# An antibody Fv against an ArnR1-like winged helix-turn-helix protein

The starting design was an antibody Fv modelled against a loop-rich surface of an ArnR1-like winged helix-turn-helix domain-containing protein from Methanobrevibacter.

Starting design: VH: QVQLQQSGPRLVRPSQTLSLTCAISGDSVSSNKSFWSWIRQSPSRGLEWLGRTYYSPWQYDDYAVSVKSRITVNPDTSRNQFTLQLNSVTPEDTALYYCARSKARPGSPHYYFDYWGQGTLVTVSS VL: QSALTQPASVSGSPGQSITISCTGTSSDIGGYDLVSWYQQHPDKAPKVLLYEVSKRASGVSSRFSGSKSGNTASLTISGLQAEDQADYHCSSGAKDKGYVFGGGTKLTVL

Target: MDKETIDAISYVQMSKYRMKVLIDLKEGLKIPSIIAESTGIRINHVSRTLKELKEKQLIIVLNPEKTQGRLYQITDLGKEVLKYIK

Predicted complex (target, then binder):
């Protein structure tokens, strides 16, 4: 297991919000309001958490040209990280 | 192979609703890896993307501003198809209508249409 | 009015190279790498040639190449052949507009 994956596992484990949002995105593509609904996390915390996960390449935006209604998807790295935090 | 087969009426009167159907084989309308679009083509406007759907319980829609108030694109999982409804049509809605697929894949957003229906010429006239 | 500007027509002889331009704005071609190119023969649906500016779709000849600079994308067809005679459409993702097209270019092979 490489350093990037080890660091990402720690990064996700340090935050309940990062764990909940990353797990939620295993189900498929979602927009922030749906993530908030399914996780019970307030929308402003969801938005901040999504930015954090994206910066670590754990998720991506599929429609980057949109300013609202952005579709988030878990990456292969994100799926790999989830194997180690449950 | 993915195939898209279109059906629907070819003549619609002004103020009525234009309804078209796109039947899918070789893929699923409910795939979490595919977007399903309607695109039309006319001599005066060329190709014009109208909107797309991604199958989800929370009902994803993404419509072009020019038709947003009049359009609905719906998946139908029981028949493995998706539909276009365009309300309050005028003669300016006369066009060759295509359905098309684009991918929603991990790693890269793809904003291109890899499979197209055969096209349906719809005339809006009295 | 199409959102992206293409020349109405271009022509070339067999074996030559030709380039078709597609000009937009910083809110579409200039702002994203979401340019695609489509070939359309008469009475046929469009067929994708290139996506994400320069990537070739499966089964597309290496004679087709794409690039962009600033707000202008380009499709180049090298080794022009008679079957290349068709209409060519560019497209791009566009900020808060989804997907926009050029007006199309008719390529004539002399």
């Amino acid at each position: 297991m490489d350093k990037e994956t080890i660091d990402a596992i720690s990064y996700v484990q340090m935050s309940k919000y990062r764990m909940k949002v990353l797990i939620d995105l295993k189900e498929g593509l979602k927009i922030p309001s749906i993530i908030a609904e399914s996780t019970g996390i307030r929308i402003n915390h969801v938005s901040r958490t999504l930015k954090e996960l994206k910066e670590k390449q754990l998720i991506i935006v599929l429609n980057p040209e949109k300013t609202q209604g952005r579709l988030y998807q878990i990456t292969d790295l994100g799926k790999e990280v989830l194997k180690y935090i449950k | 192979q993915v195939q898209l087969q279109q059906s629907g009426p070819r003549l619609v009167r002004p103020s009525q609703t234009l309804s078209l159907t796109c039947a899918i084989s070789g893929d699923s309308v409910s795939s979490n890896k595919s977007f399903w679009s309607w695109i039309r083509q006319s001599p005066s406007r060329g190709l014009e993307w109208l909107g797309r759907t991604y199958y989800s319980p929370w009902q994803y829609d993404d419509y072009a501003v020019s038709v947003k108030s009049r359009i609905t694109v719906n998946p139908d999982t029981s028949r493995n198809q998706f539909t276009l409804q365009l309300n309050s049509v005028t003669p300016e809605d006369t066009a060759l209508y295509y359905c098309a697929r684009s991918k929603a894949r991990p790693g890269s957003p793809h904003y291109y249409f890899d499979y197209w229906g055969q096209g349906t010429l719809v005339t809006v006239s009295s | 009015q199409s959102a992206l500007t293409q020349p109405a027509s271009v022509s070339g002889s067999p074996g030559q190279s030709i380039t078709i331009s597609c000009t937009g704005t910083s809110s579409d071609i200039g702002g994203y790498d979401l340019v695609s190119w489509y070939q359309q023969h008469p009475d046929k649906a469009p067929k994708v040639l290139l996506y994400e500016v320069s990537k070739r779709a499966s089964g597309v000849s290496s004679r087709f190449s794409g690039s962009k600079s600033g707000n202008t994308a380009s499709l180049t067809i090298s080794g022009l052949q008679a079957e290349d005679q068709a209409d060519y459409h560019c497209s791009s993702g566009a900020k808060d507009k989804g997907y926009v097209f050029g007006g199309g270019t008719k390529l004539t092979v002399l």

Numbering is sequential along each chain, with the antibody's heavy and light chains marked HC and LC. The aromatic HC residues Phe35, Tyr54, Trp58 and Tyr60 covered a hydrophobic patch around target Leu29, Ile31, Ile34 and Leu71. HC Tyr111, LC Tyr32 and LC Asp96 gathered at target Glu65, while HC Asp62, in the framework, formed a salt bridge with target Lys66. All structures and outcomes here were computed, and none was checked by experiment.

## LC D96N

LC D96N, in CDR-L3, left the modelled interface about as good as before. Asparagine kept the hydrogen bonds to target Glu65 and Thr67, losing only packing against Thr67, so the negative charge appeared dispensable. The start remained the running best.

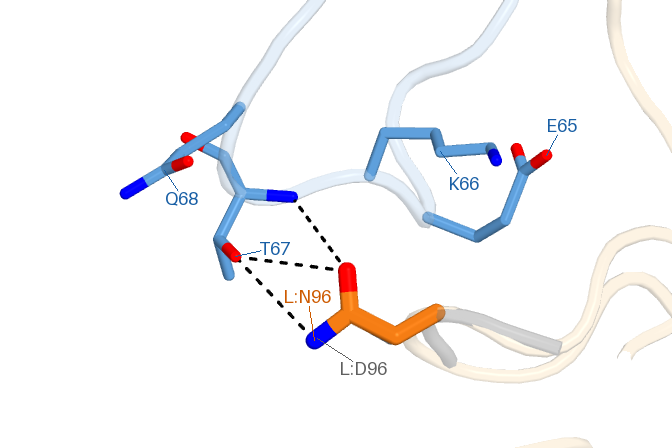
LC D96N is shown near target Glu65 to Gln68, with the old side chain gray, the new one orange and target residues blue. Each close-up shows one of several predicted models, with close polar atoms joined by dashes; some don't hold up in repeat predictions, and the text doesn't count them.

## HC Y111L

HC Y111L, in CDR-H3, improved the modelled interface, and this mutant became the running best. Tyrosine had hydrogen-bonded to target Glu65 and rested against it, whereas leucine lay against target Leu62. Pairing aliphatic side chains may have been worth more than a polar contact that competes with water.

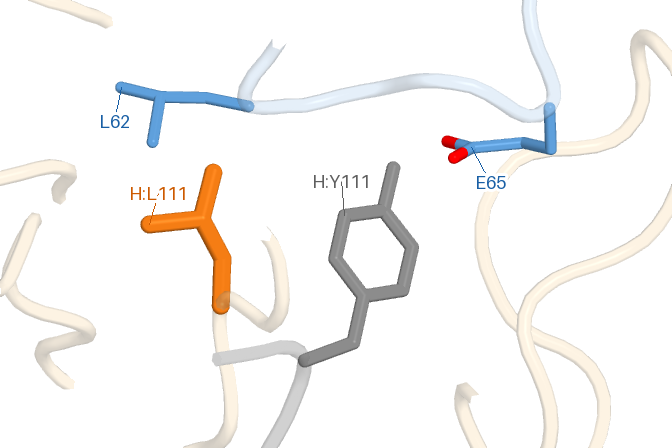
HC Y111L is shown with target Leu62 and Glu65.

## LC A94R

LC A94R, in CDR-L3, was predicted to weaken binding and was dropped. Like alanine, arginine only grazed target Glu65, forming no salt bridge despite its opposite charge. The contacts did not explain the loss.

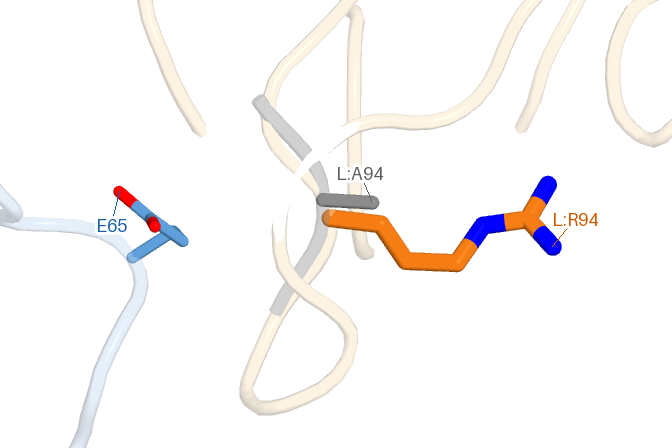
LC A94R appears beside target Glu65.

## LC L34W

With LC L34W, in CDR-L1, the modelled interface deteriorated sharply, so leucine stayed. Tryptophan kept leucine's contact with target Pro64 and also reached target Glu65, which gained a salt bridge to HC Arg52 but came near the like-charged HC Asp62. HC Phe35 lost target Leu29. The bulky ring may have disturbed the surrounding fit.

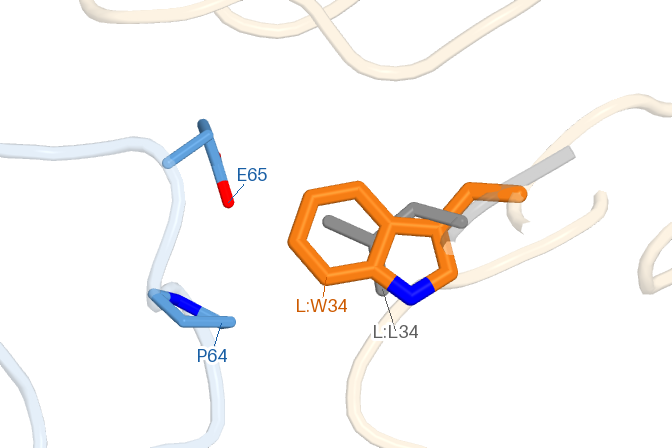
LC L34W is shown with target Pro64 and Glu65.

## LC D96H

LC D96H was predicted to weaken binding greatly and was discarded. Aspartate had hydrogen-bonded to target Thr67 and the backbone of target Glu65, but the mutant could not be placed reliably on the target. An imidazole ring probably could not reproduce that geometry.

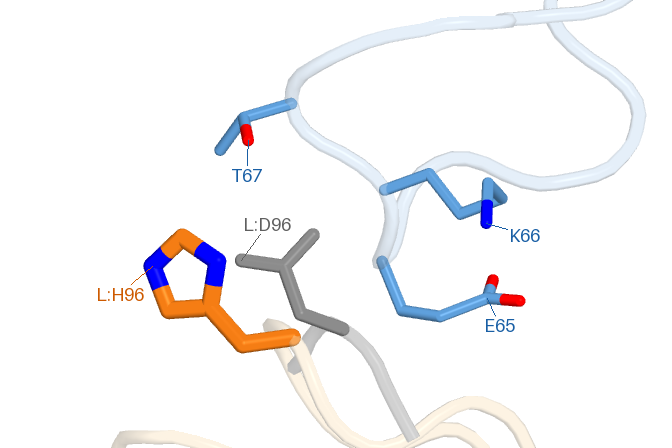
LC D96H appears with target Glu65, Lys66 and Thr67.

## LC G98R

The modelled interface deteriorated severely with LC G98R, in CDR-L3, and glycine was retained. It had only brushed target Glu65, yet arginine left the binding arrangement uncertain. The loop may have needed glycine's small size or backbone freedom.

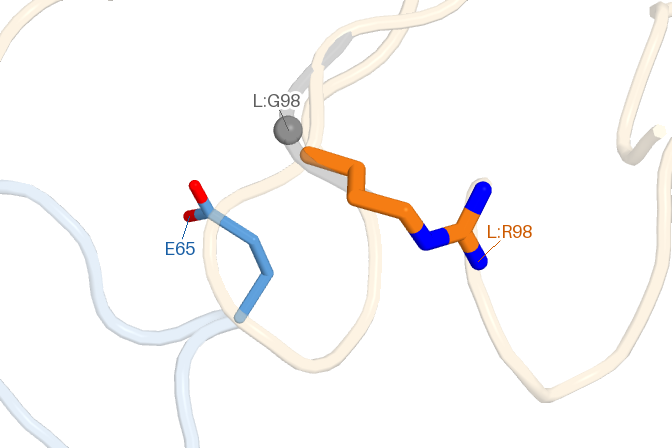
LC G98R is overlaid on the earlier design's pose near target Glu65.

## LC D96T

LC D96T greatly weakened predicted binding and was rejected. No dependable model of the complex emerged. Threonine can form hydrogen bonds, but its short, branched side chain perhaps could not meet target Thr67 as the similarly shaped aspartate and asparagine did.

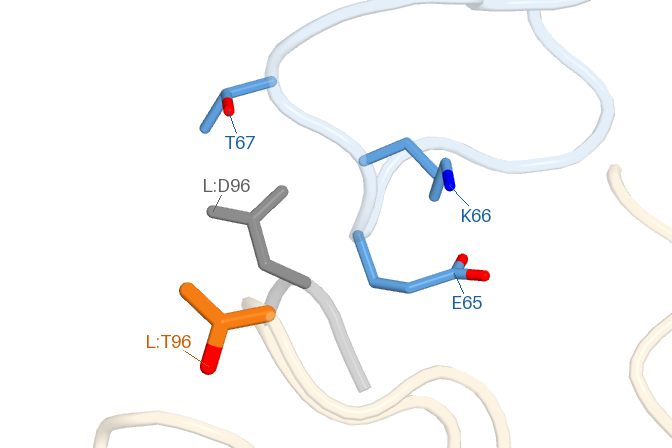
LC D96T is overlaid on the earlier design's pose with target Glu65, Lys66 and Thr67.

## HC A104P

HC A104P, in CDR-H3, made the modelled interface deteriorate and was not kept. Proline preserved alanine's packing against target Leu62 and added target Gln73, so the contacts offered no explanation. Its ring may have constrained the backbone unfavorably.

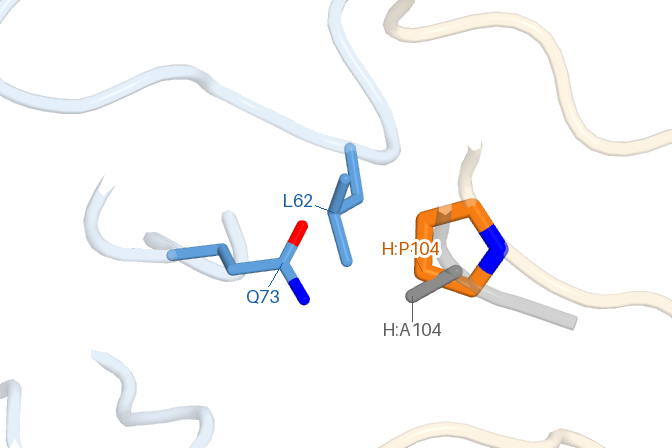
HC A104P is shown with target Leu62 and Gln73.

## HC P109I

Binding was predicted to weaken with HC P109I, also in CDR-H3, so proline stayed. Both residues lay against target Pro64. With that contact unchanged, one possible cause was the loss of proline's rigidity.

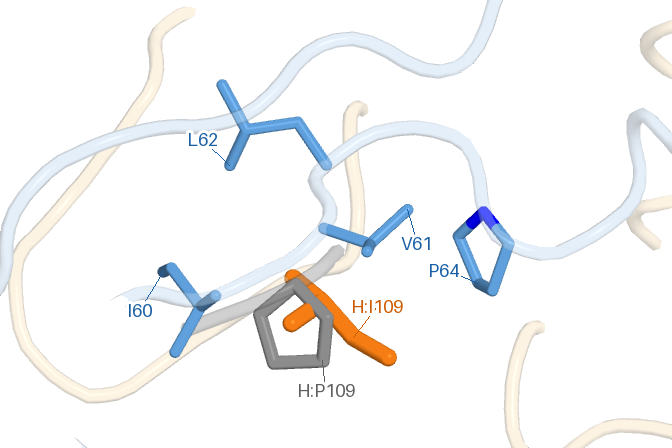
HC P109I appears with target Ile60, Val61, Leu62 and Pro64.

## HC G107N

HC G107N, in CDR-H3, was predicted to strengthen binding and joined HC Y111L in the running best. Glycine had scarcely reached target Ile60. Asparagine settled against target Asp76 and hydrogen-bonded to its backbone and side chain, a role suited to an amide that can both donate and accept.

Nearby, HC Arg105 gained a backbone hydrogen bond to target Gln73, and HC Ala104 met target Leu29. This firmer anchoring apparently outweighed a new approach of HC Asp62 to the like-charged target Glu65.

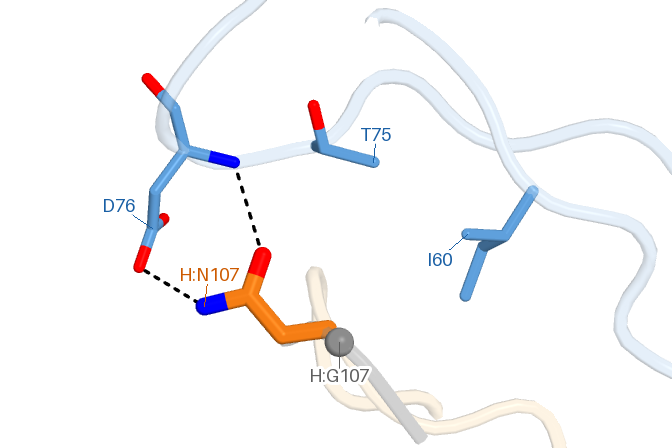
HC G107N is shown with target Ile60, Thr75 and Asp76.

## LC Y32V

LC Y32V, in CDR-L1, made little difference to predicted binding and was not adopted. Tyrosine had rested on target Pro64 and Glu65, whereas valine made no lasting contact. A hydrogen bond that the running best made between HC Tyr60 and target Asn63 also disappeared. These contacts seemed to contribute little.

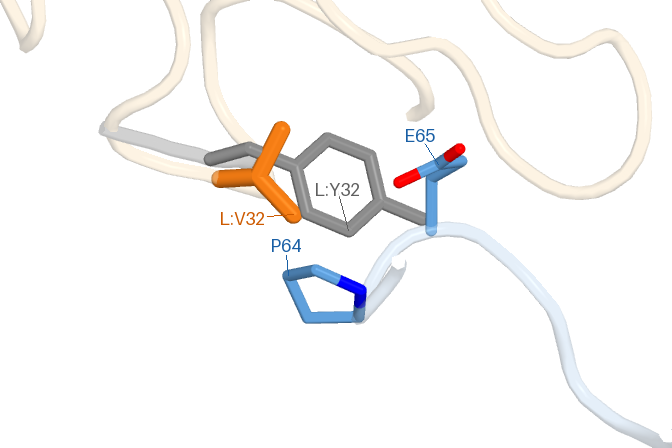
LC Y32V appears with target Pro64 and Glu65.

## HC R105F

The modelled interface held level with HC R105F, in CDR-H3, and arginine stayed. The hydrogen bond to target Gln73 survived, presumably because it used the antibody's backbone. HC Asp62 no longer sat close to target Glu65, while HC Ala104 lost target Leu29, changes that may have offset each other.

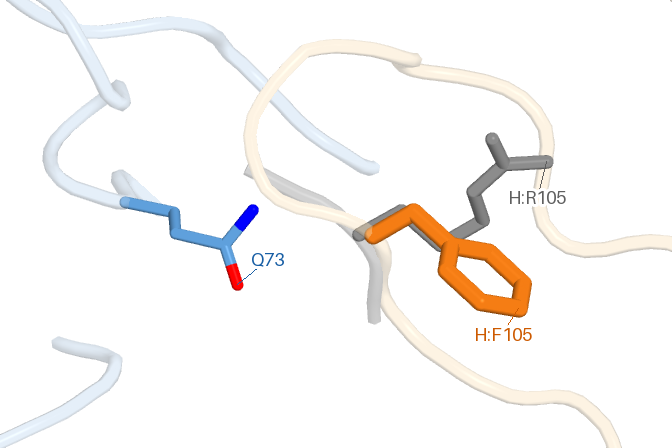
HC R105F is shown beside target Gln73.

## HC F35T

HC F35T, in CDR-H1, was predicted to weaken binding severely and was discarded. Phenylalanine had covered target Leu29 and Leu71, while threonine found no stable partner. HC Trp58 also lost target Ile31 and Leu71, and HC Tyr60 lost its bond to target Asn63.

HC Asn32, Tyr54 and His110 gained contacts with target Gln73, Leu71 and Leu62, respectively, without making up the loss. The phenyl ring probably organized the aromatic cluster.

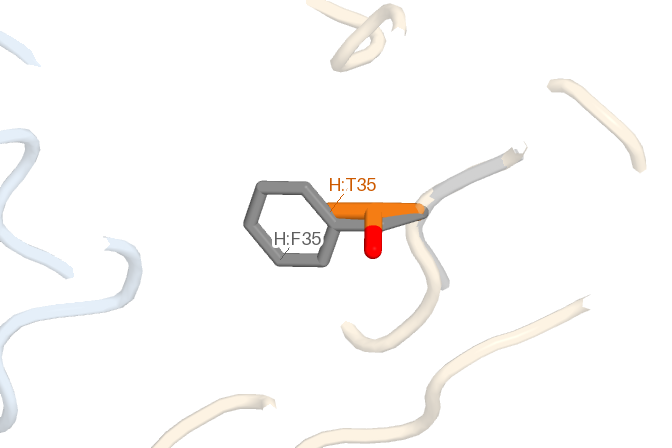
HC F35T is shown with the old binder laid onto the new pose and no target residue near enough to draw.

## HC Y54F

Predicted binding was essentially unchanged by HC Y54F, in CDR-H2, and tyrosine was retained. Either ring lay against target Leu29, suggesting that the hydroxyl added little.

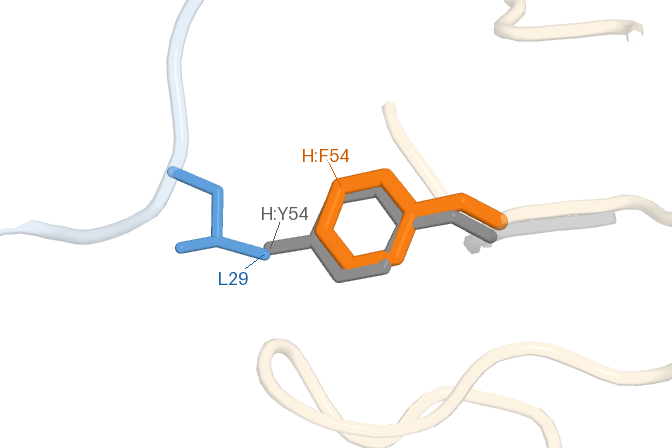
HC Y54F appears beside target Leu29.

## LC G93V

The modelled interface improved with LC G93V, in CDR-L3, which was added to the running best. Glycine had only skimmed target Glu65, whereas valine packed against it. Even a charged side chain offers nonpolar methylene groups, and valine may have filled a gap beside them. The gain came although HC Tyr60, Ala104 and Pro109 lost their respective contacts with target Asn63, Leu29 and Pro64.

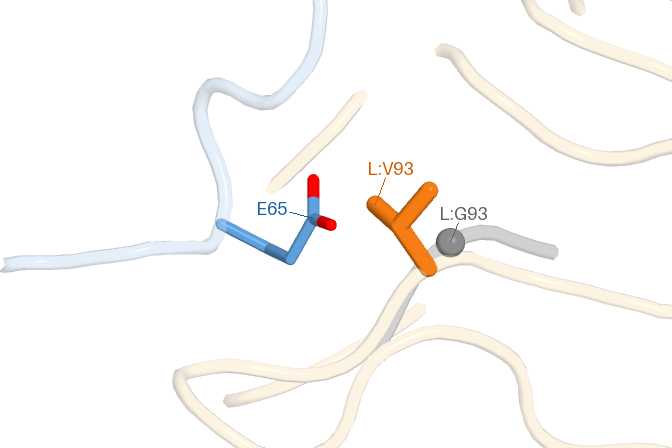
LC G93V is shown with target Glu65.

## LC D96N alongside LC Val93

Repeated on the updated running best, LC D96N again left predicted binding about level and was not carried forward. The hydrogen bonds to target Glu65 and Thr67 persisted without the Thr67 packing, supporting the idea that geometry mattered more than charge.

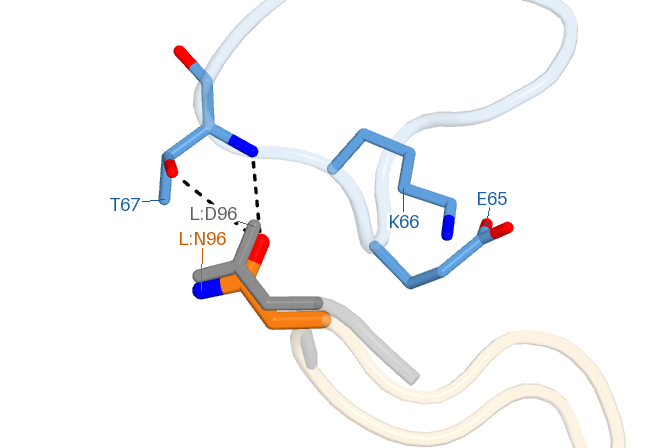
LC D96N appears with target Glu65, Lys66 and Thr67.

## HC F35T alongside LC Val93

HC F35T again made the modelled interface deteriorate sharply and was rejected. Phenylalanine by now touched target Leu29, Leu62 and Leu71, and threonine held none of them. The antibody shifted, and hydrogen bonds were lost from HC Arg105 to target Gln73 and from HC Asn107 to target Asp76. The ring thus seemed to help seat CDR-H3 as well.

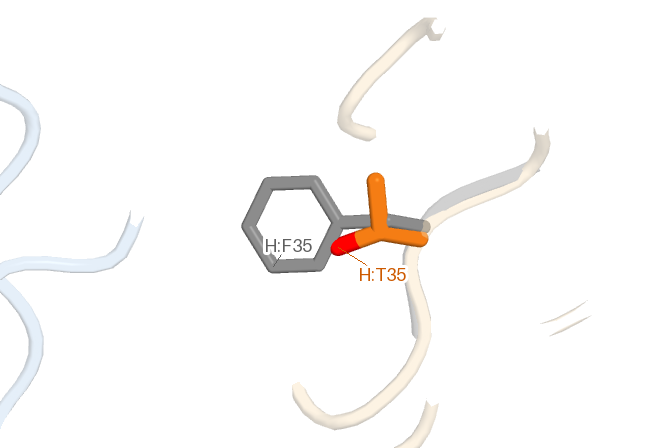
HC F35T is shown with the old binder superimposed on the new pose and no target residue within drawing range.

## The overall best: HC Y111L, HC G107N and LC G93V

The best design combined these three mutations and was predicted to bind far more strongly than the start, with a confidently modelled interface.

Final design: VH: QVQLQQSGPRLVRPSQTLSLTCAISGDSVSSNKSFWSWIRQSPSRGLEWLGRTYYSPWQYDDYAVSVKSRITVNPDTSRNQFTLQLNSVTPEDTALYYCARSKARPNSPHLYFDYWGQGTLVTVSS VL: QSALTQPASVSGSPGQSITISCTGTSSDIGGYDLVSWYQQHPDKAPKVLLYEVSKRASGVSSRFSGSKSGNTASLTISGLQAEDQADYHCSSVAKDKGYVFGGGTKLTVL

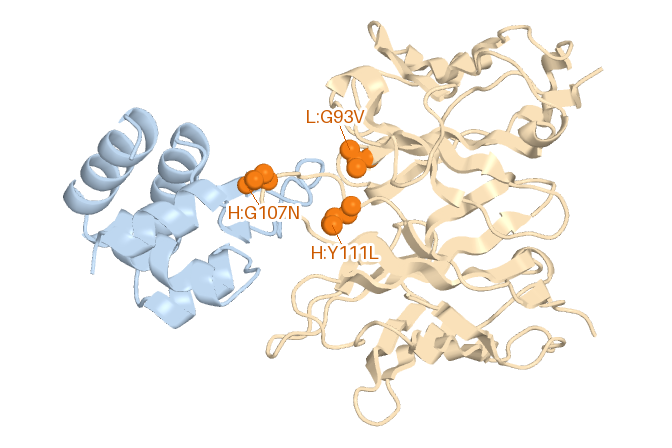
The whole final complex is shown with the target pale blue, the binder pale orange and side chains that differ from the start as orange spheres.

## What this target wants from a binder

The predictions favored hydrophobic cover over target Leu29, Ile31, Ile34, Leu62 and Leu71. HC Phe35 was central, accompanied by HC Trp58, HC Tyr60 and either tyrosine or phenylalanine at HC 54. Leucine was preferred to tyrosine at HC 111, where it met target Leu62.

Around that patch, they favored well-fitted polar anchors: asparagine at HC 107 for target Asp76, and aspartate or asparagine at LC 96 for target Glu65 and Thr67. Valine at LC 93 added packing against target Glu65.

The models disfavored threonine at HC 35, histidine or threonine at LC 96, tryptophan at LC 34, and arginine at LC 94 or 98. In CDR-H3, they argued against adding proline at HC 104 or exchanging it for isoleucine at HC 109.